Tuning a nanobody against an E. coli mutase

The target was N5-carboxyaminoimidazole ribonucleotide mutase, a purine biosynthesis enzyme from Escherichia coli.

Target sequence: SSRNNPARVAIVMGSKSDWATMQFAAEIFEILNVPHHVEVVSAHRTPDKLFSFAESAEENGYQVIIAGAGGAAHLPGMIAAKTLVPVLGVPVQSAALSGVDSLYSIVQMPRGIPVGTLAIGKAGAANAALLAAQILATHDKELHQRLNDWRKAQTDEVLENPDPRGAA

Starting nanobody: QVQLVESGGGVVQPGRSLRLSCAASGFTDPPNIMGWYRQAPGKQRELVARIFLLLEYKNYADSVKGRFTISRDNSKNTMYLQMNSLKPEDTAVYYCAAKSFGFGTPSEMYWGQGTQVTVSS

Computed backbone of the complex, before any changes:
Amino acid sequence: SSRNNPARVAIVMGSKSDWATMQFAAEIFEILNVPHHVEVVSAHRTPDKLFSFAESAEENGYQVIIAGAGGAAHLPGMIAAKTLVPVLGVPVQSAALSGVDSLYSIVQMPRGIPVGTLAIGKAGAANAALLAAQILATHDKELHQRLNDWRKAQTDEVLENPDPRGAA
Amino acid sequence: QVQLVESGGGVVQPGRSLRLSCAASGFTDPPNIMGWYRQAPGKQRELVARIFLLLEYKNYADSVKGRFTISRDNSKNTMYLQMNSLKPEDTAVYYCAAKSFGFGTPSEMYWGQGTQVTVSS
Repeated sequence: SSRNNPARVAIVMGSKSDWATMQFAAEIFEILNVPHHVEVVSAHRTPDKLFSFAESAEENGYQVIIAGAGGAAHLPGMIAAKTLVPVLGVPVQSAALSGVDSLYSIVQMPRGIPVGTLAIGKAGAANAALLAAQILATHDKELHQRLNDWRKAQTDEVLENPDPRGAA
Repeated sequence: QVQLVESGGGVVQPGRSLRLSCAASGFTDPPNIMGWYRQAPGKQRELVARIFLLLEYKNYADSVKGRFTISRDNSKNTMYLQMNSLKPEDTAVYYCAAKSFGFGTPSEMYWGQGTQVTVSS
């Protein structure tokens, strides 16, 4: 299936335990029909794989990389240092510091090597995918329309369900 | 072993309603997408409605918007399709489908056996 519908974006994360958060990005891409690749790439345990992944990202056709990591969350910055493909970072919630360590490890990149950083957790993962899709949509009319439809559906749902207690 | 079992199909007159149910079992990890597809004789299987379970986003075919509603009862692990204002064109076998995301590989779609819906006078 990846040969017949090559991925336009990649979702990477530092460990399998990050999938509970990062699958929110995958679900957004499924809703928007954006072909995507998902992979665990450990910055600290498989640094050669990290560099190889980042260096081959353009050749693989990725136009945006979403990278999630928790704690000493070095994965997004290390990828960004090795590719010109835009990197969006998702700070995964950590046990010790509830994701504040993740956030600071990602957002505080030195001048010259940016990582666009989203909220801690599941909201950040979903929004990273939406932002990636918006970037792609600047030159993709069909995706632009699907994003408009998604936003309209979101608005309509809120308007149709204004009572916070549900169907009172 | 994953099983999806549809129920609620039948023969009804145009303008009436039916409610389809899909009972899901055997998933090790919860599915991410569940939905209803239909296939009329001599035609390709087509999407009717689906729900993306993490974000609770619902998606409908243009031909059923405003008439059909997909919903889920988390306490019973059951998905429903409420079909109102039925038309002869809705006549088809209706299939429940579910998909869980795979890691590094394409996800697999699981299918039920189907339930017949016939709309005729």

All structures and outcomes here were computed rather than measured. Numbering runs sequentially along each chain and follows no antibody scheme.

The starting design sat mainly against target helices. In CDR2, Phe52, Leu54, Leu55 and Tyr57 covered a patch including target Phe24, Glu27, Ile31 and Trp150. In CDR1, Asn32 hydrogen-bonded to target Gln23 and Ile33 met target Glu30. In CDR3, Lys99 formed a salt bridge with that glutamate, while Phe101 and Phe103 lay against target Trp19. Each step was built on and compared with the baseline, the best design so far.

1. F101L, F103V and G104N altered CDR3. Besides target Trp19, Phe101 had touched Ala26, Glu27 and Glu30, and Phe103 had reached Met13, Lys16 and Val40. Gly104 had grazed target Val38. In this variant, the binder's predicted hold was slightly stronger, and it became the baseline. Both smaller side chains retained target Trp19, and Asn104 made a backbone-to-backbone hydrogen bond with target Val38. Pairing with that strand may have helped, though no change was isolated.

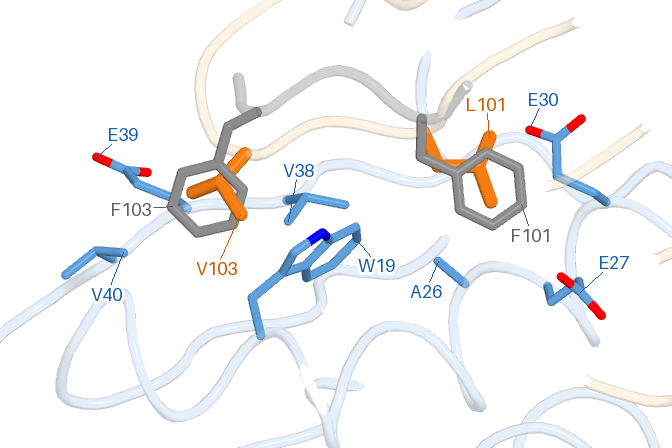
F101L and F103V (old side chains gray, new orange) beside target Trp19, Ala26 and Val38 (blue). Throughout, dashed lines are the polar contacts of just the one model drawn; the text goes by what most predictions agree on, which may be fewer bonds.

2. I33W, F52W, V103I and N104L came next. Ile33 and Phe52 had met the target helix around Glu30, and Val103 and Asn104 the strand around Val38. These changes rendered the modelled binder far less sticky. Trp52 kept its neighbors, but Trp33 and Leu104 had no steady contact, and Ile103 held only target Trp19. The added bulk may have disturbed the fit along the strand.

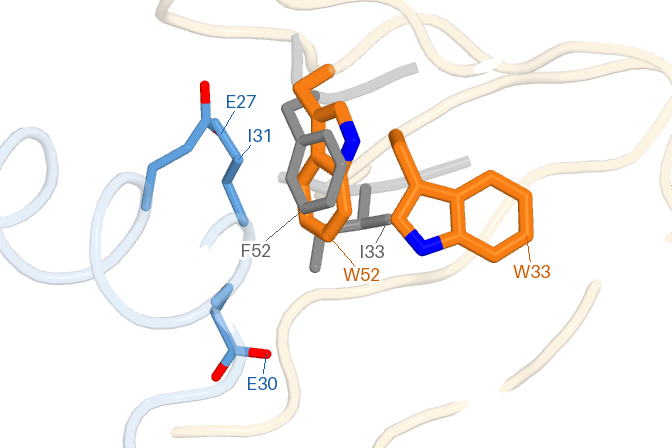
F52W and I33W with target Glu27, Glu30 and Ile31.

3. N32Q, F52H and L101S involved all three loops. Asn32 had hydrogen-bonded to target Gln23 and Glu27, while Phe52 and Leu101 had flanked target Glu30. With these changes engineered in, the target was predicted to find the binder a far looser partner. No reliable pose emerged, so lost hydrophobic contact was only a possible cause.

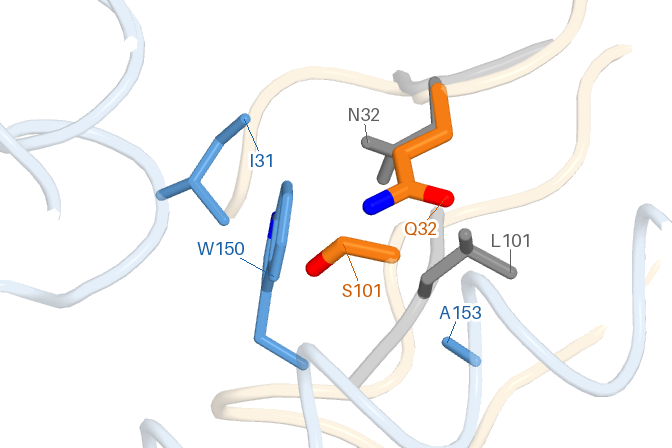
L101S and N32Q, with the old binder laid onto the new pose, and target Ile31, Trp150 and Ala153.

4. N32L removed the amide at the position bonded to target Gln23 and Glu27. In this variant, the computed hold was about unchanged, and the baseline stayed. Leu32 rested against target Gln23, suggesting that the hydrogen bonds were dispensable or that nonpolar contact compensated.

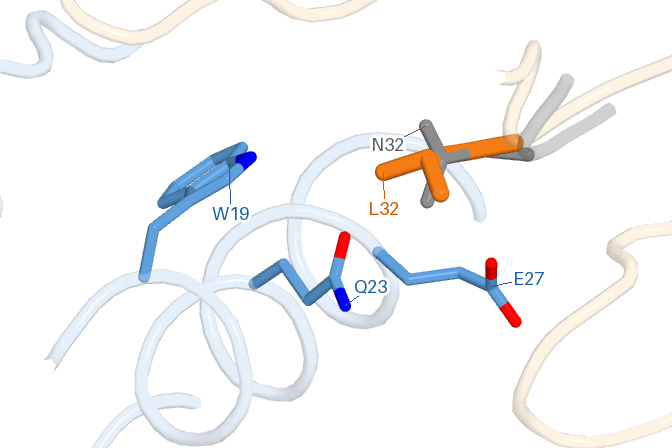
N32L with target Trp19, Gln23 and Glu27.

5. L55F, G102M and N104R were combined. Leu55 had touched target Phe24, Glu27, Ile28 and Ile31, Gly102 had skimmed target Trp19, and Asn104 had bonded to the target strand. The changes rendered the binder less sticky in the prediction. Phe55 traded target Ile31 for Ala126, Met102 met target Trp19, and Arg104 lost the strand bond and lay near target Lys16. Repulsion between these positive charges plausibly contributed.

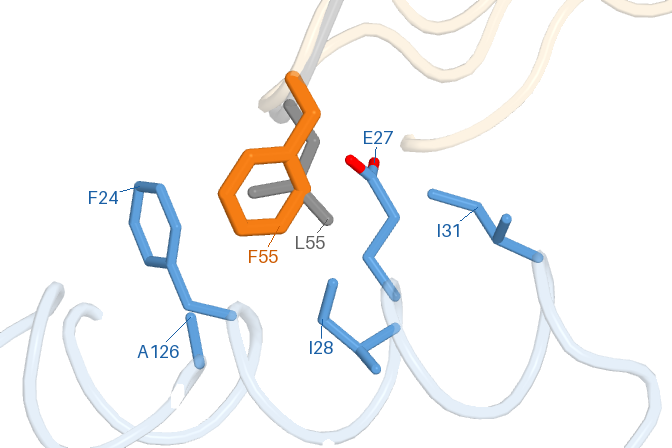
L55F with target Phe24, Ile28, Ile31 and Ala126.

6. N32Q, L55H and V103Y replaced residues touching target Gln23, Ile28 and Trp19, respectively. The target was expected to find this binder much the same partner, and the baseline stayed. Gln32 still bonded to target Gln23, His55 added a hydrogen bond to target Glu27, and Tyr103 reached target Lys16. Each change may have been neutral, or their effects may have cancelled.

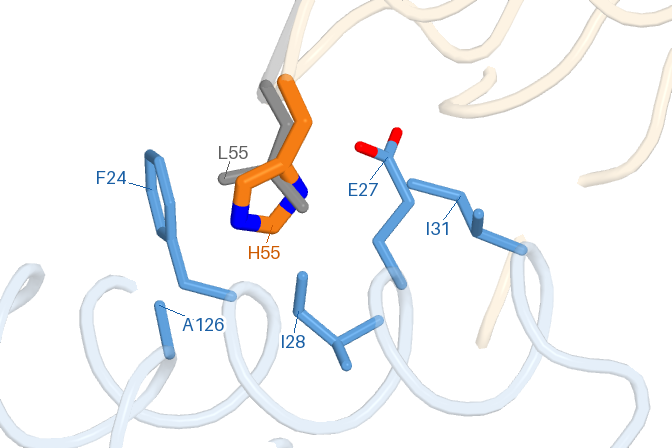
L55H with target Phe24, Glu27, Ile28 and Ile31.

7. F52K, L53R and K99H faced the target's acidic helix. Phe52 had covered target Glu27, Glu30 and Ile31, Leu53 had brushed Glu27, and Lys99 had paired with Glu30. In this variant, the predicted hold was far weaker. The binder could not be placed with confidence, leaving no contacts to interpret. Added positive charge apparently could not replace the ring and the original salt bridge.

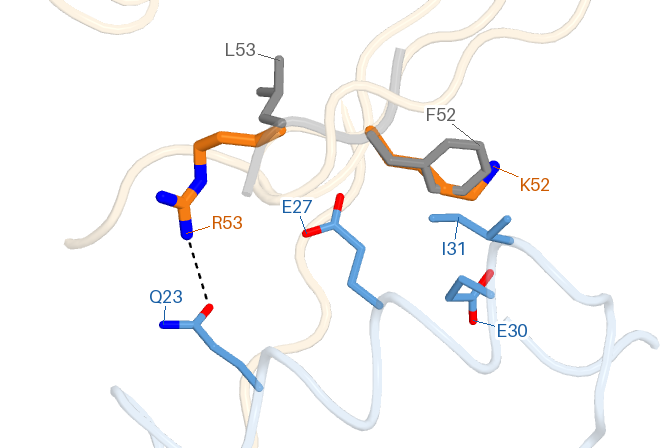
F52K and L53R with target Gln23, Glu27, Glu30 and Ile31.

8. D29E, P30D and M109D altered residues without steady target contact, while N104G replaced the asparagine bonded to target Val38. Together they left the modelled binder about as sticky, and none was kept. The acidic residues stayed out of contact, which probably explained their tolerance. Gly104 only grazed target Val38, so the strand bond seemed not to be essential.

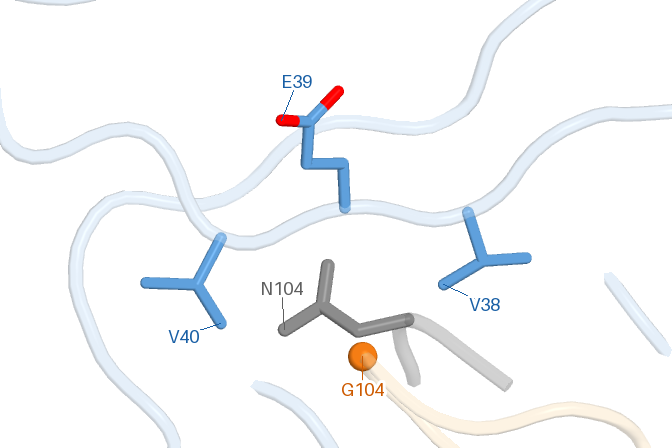
N104G with target Val38, Glu39 and Val40.

9. F52Y, S100V and N104G followed. Phe52 had covered target Glu27, Glu30 and Ile31, Ser100 had lacked a steady partner, and Asn104 had met target Val38 and Glu39. With these built in, the target was predicted to find the binder a tighter partner, and it became the baseline. Tyr52 kept the same neighbors, Val100 made no lasting contact, and Gly104 retained the backbone bond. The contacts did not explain the gain.

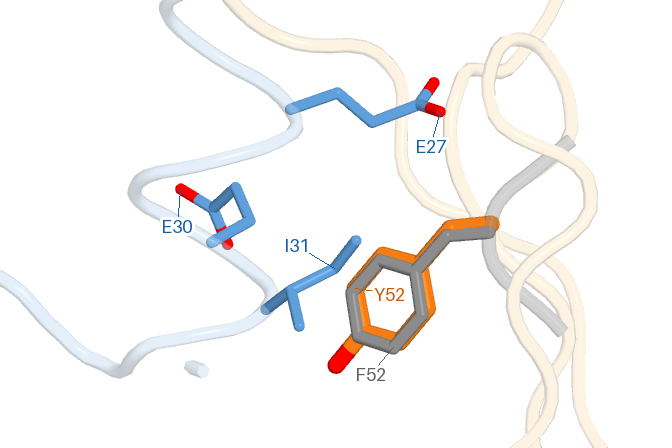
F52Y with target Glu27, Glu30 and Ile31.

10. Y52F removed the hydroxyl from the ring lying over target Glu27, Glu30 and Ile31. In this variant, the computed hold was essentially unchanged, and the baseline kept Tyr52. Phe52 made the same contacts. The previous gain therefore probably arose in CDR3, perhaps from Val100 shaping the loop, though that change was never tested alone.

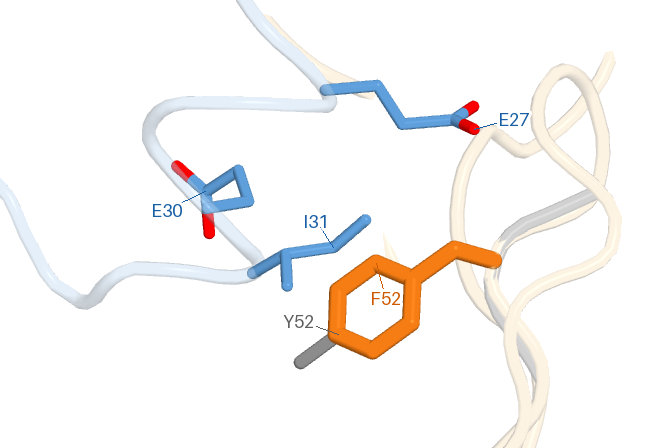
Y52F with target Glu27, Glu30 and Ile31.

11. Y52F, L53I, G102K and G104N came together. Tyr52 had lain on the target helix, Leu53 and Gly102 had made glancing contacts, and Gly104 had bonded to target Val38. The set rendered the modelled binder slightly stickier and was carried forward. Ile53 and Lys102 remained peripheral, while Asn104 added a hydrogen bond to the backbone of target Val40 and Asn32 regained one to target Glu27. Those bonds may have supplied the small gain.

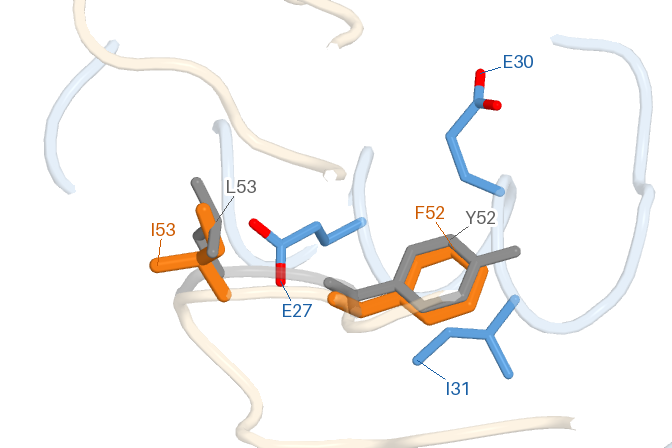
Y52F and L53I with target Glu27, Glu30 and Ile31.

12. V103Y enlarged a residue that had touched target Met13, Trp19, Val38 and Glu39. The target was expected to find this binder a slightly tighter partner, and it became the baseline. Tyr103 lay against target Lys16, Trp19, Val38 and Val40. Its ring probably covered this largely nonpolar patch more fully, a small benefit that the accompanying changes could have masked in step 6.

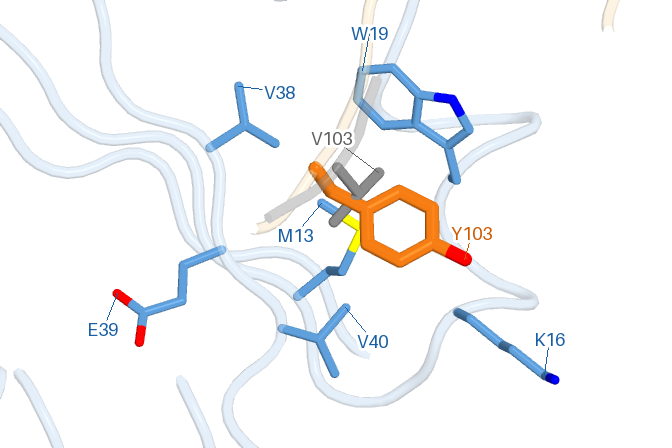
V103Y with target Met13, Lys16, Trp19, Val38 and Val40.

13. I53L, Y103V, N104G and S107D were applied. Ile53 had brushed target Glu27, Tyr103 and Asn104 had engaged the target strand, and Ser107 had made no steady contact. In this variant, the predicted hold was about the same, and the baseline stayed. Val103 kept target Trp19 and Val38, Gly104 lost the strand bonds, and Asp107 approached the like charge of target Glu30. The contacts did not explain why this cost so little.

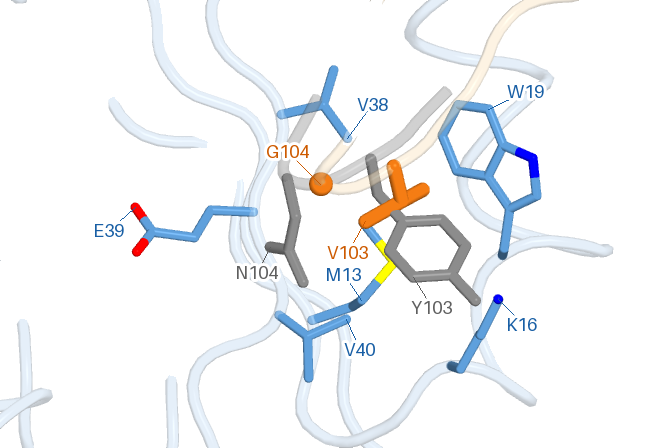
Y103V and N104G with target Trp19, Val38, Glu39 and Val40.

14. F52W, I53R, L101K and Y103S altered two patches. Phe52 had covered target Glu27, Glu30 and Ile31, with Ile53 at the margin, while Leu101 and Tyr103 had both touched target Trp19. The changes rendered the binder far less sticky in the prediction. Trp52 lost target Glu30, and neither Lys101 nor Ser103 retained target Trp19. New polar contacts, including a bond from Arg53 to target Gln23, apparently could not offset the lost nonpolar cover.

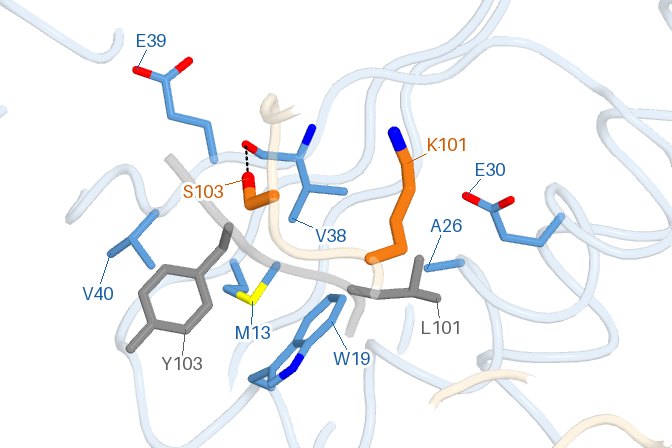
Y103S and L101K with target Trp19, Ala26, Glu30 and Val38.

15. P30S, F52Y, Y103V and N104S were combined. Pro30 had lacked steady contact, Phe52 had lain on the target helix, and Tyr103 and Asn104 had both reached target Val40. With these engineered in, the target was predicted to find the binder a slightly looser partner. Tyr52 lost target Glu27, and neither Val103 nor Ser104 reached target Val40. These losses may have added up, although similar strand losses were tolerated in step 13.

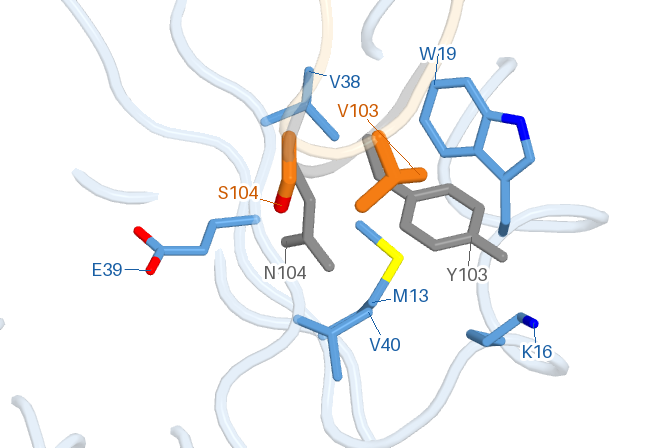
Y103V and N104S with target Lys16, Trp19, Val38 and Val40.

16. F52Y alone added a hydroxyl to the ring touching target Glu27, Glu30 and Ile31. In this variant, the computed hold was about unchanged, and the baseline kept Phe52. Tyr52 retained target Glu30 and Ile31, again suggesting that either ring suited the site.

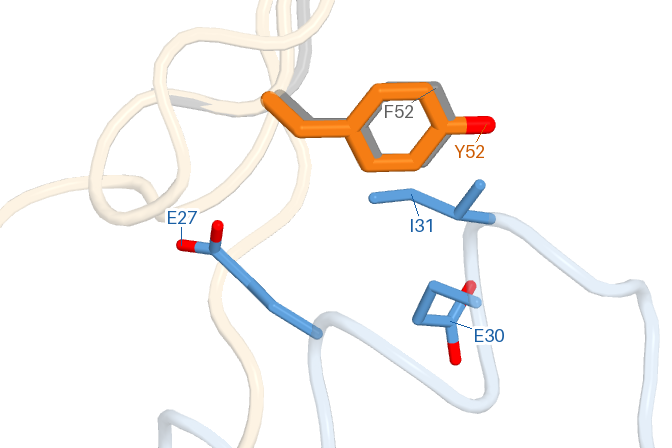
F52Y with target Glu27, Glu30 and Ile31.

The best design was the baseline from step 12, which differed from the start by L53I, S100V, F101L, G102K, F103Y and G104N. Its predicted binding ranked far above that of the starting design, and its interface was modelled with confidence.

Final nanobody: QVQLVESGGGVVQPGRSLRLSCAASGFTDPPNIMGWYRQAPGKQRELVARIFILLEYKNYADSVKGRFTISRDNSKNTMYLQMNSLKPEDTAVYYCAAKVLKYNTPSEMYWGQGTQVTVSS

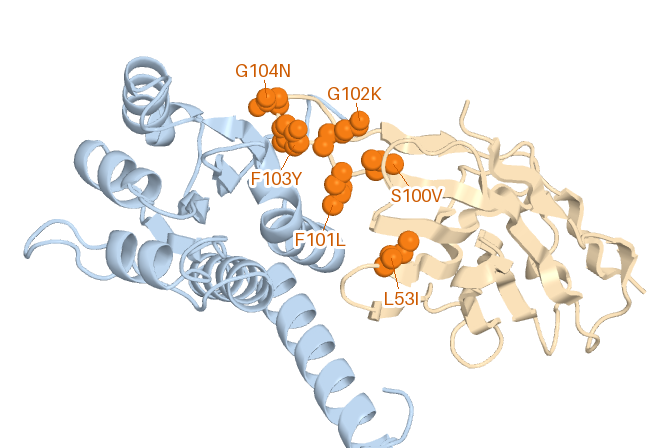
The whole final complex, with the target pale blue, the binder pale orange and side chains that differ from the start as orange spheres.

Along the target's Gln23 to Ile31 stretch, the predictions favored phenylalanine or tyrosine at binder position 52. The best design also kept Ile33, Leu54, Leu55 and Tyr57 as hydrophobic cover, backbone bonds from both leucines to target Glu27, and the salt bridge from Lys99 to target Glu30, though none was tested alone. Binder position 32 accepted asparagine or leucine.

Around target Trp19 and the Val38 to Val40 strand, the predictions favored a hydrophobic residue such as leucine at binder position 101 and, narrowly, tyrosine over valine at 103. Asparagine or glycine at 104 allowed backbone pairing with the strand. They disfavored combinations that put tryptophan, histidine or lysine at 52, serine or lysine at 101, serine at 103, or leucine or arginine at 104. Although the target helix was acidic, trading the binder's hydrophobic contacts for positive charge was not favored.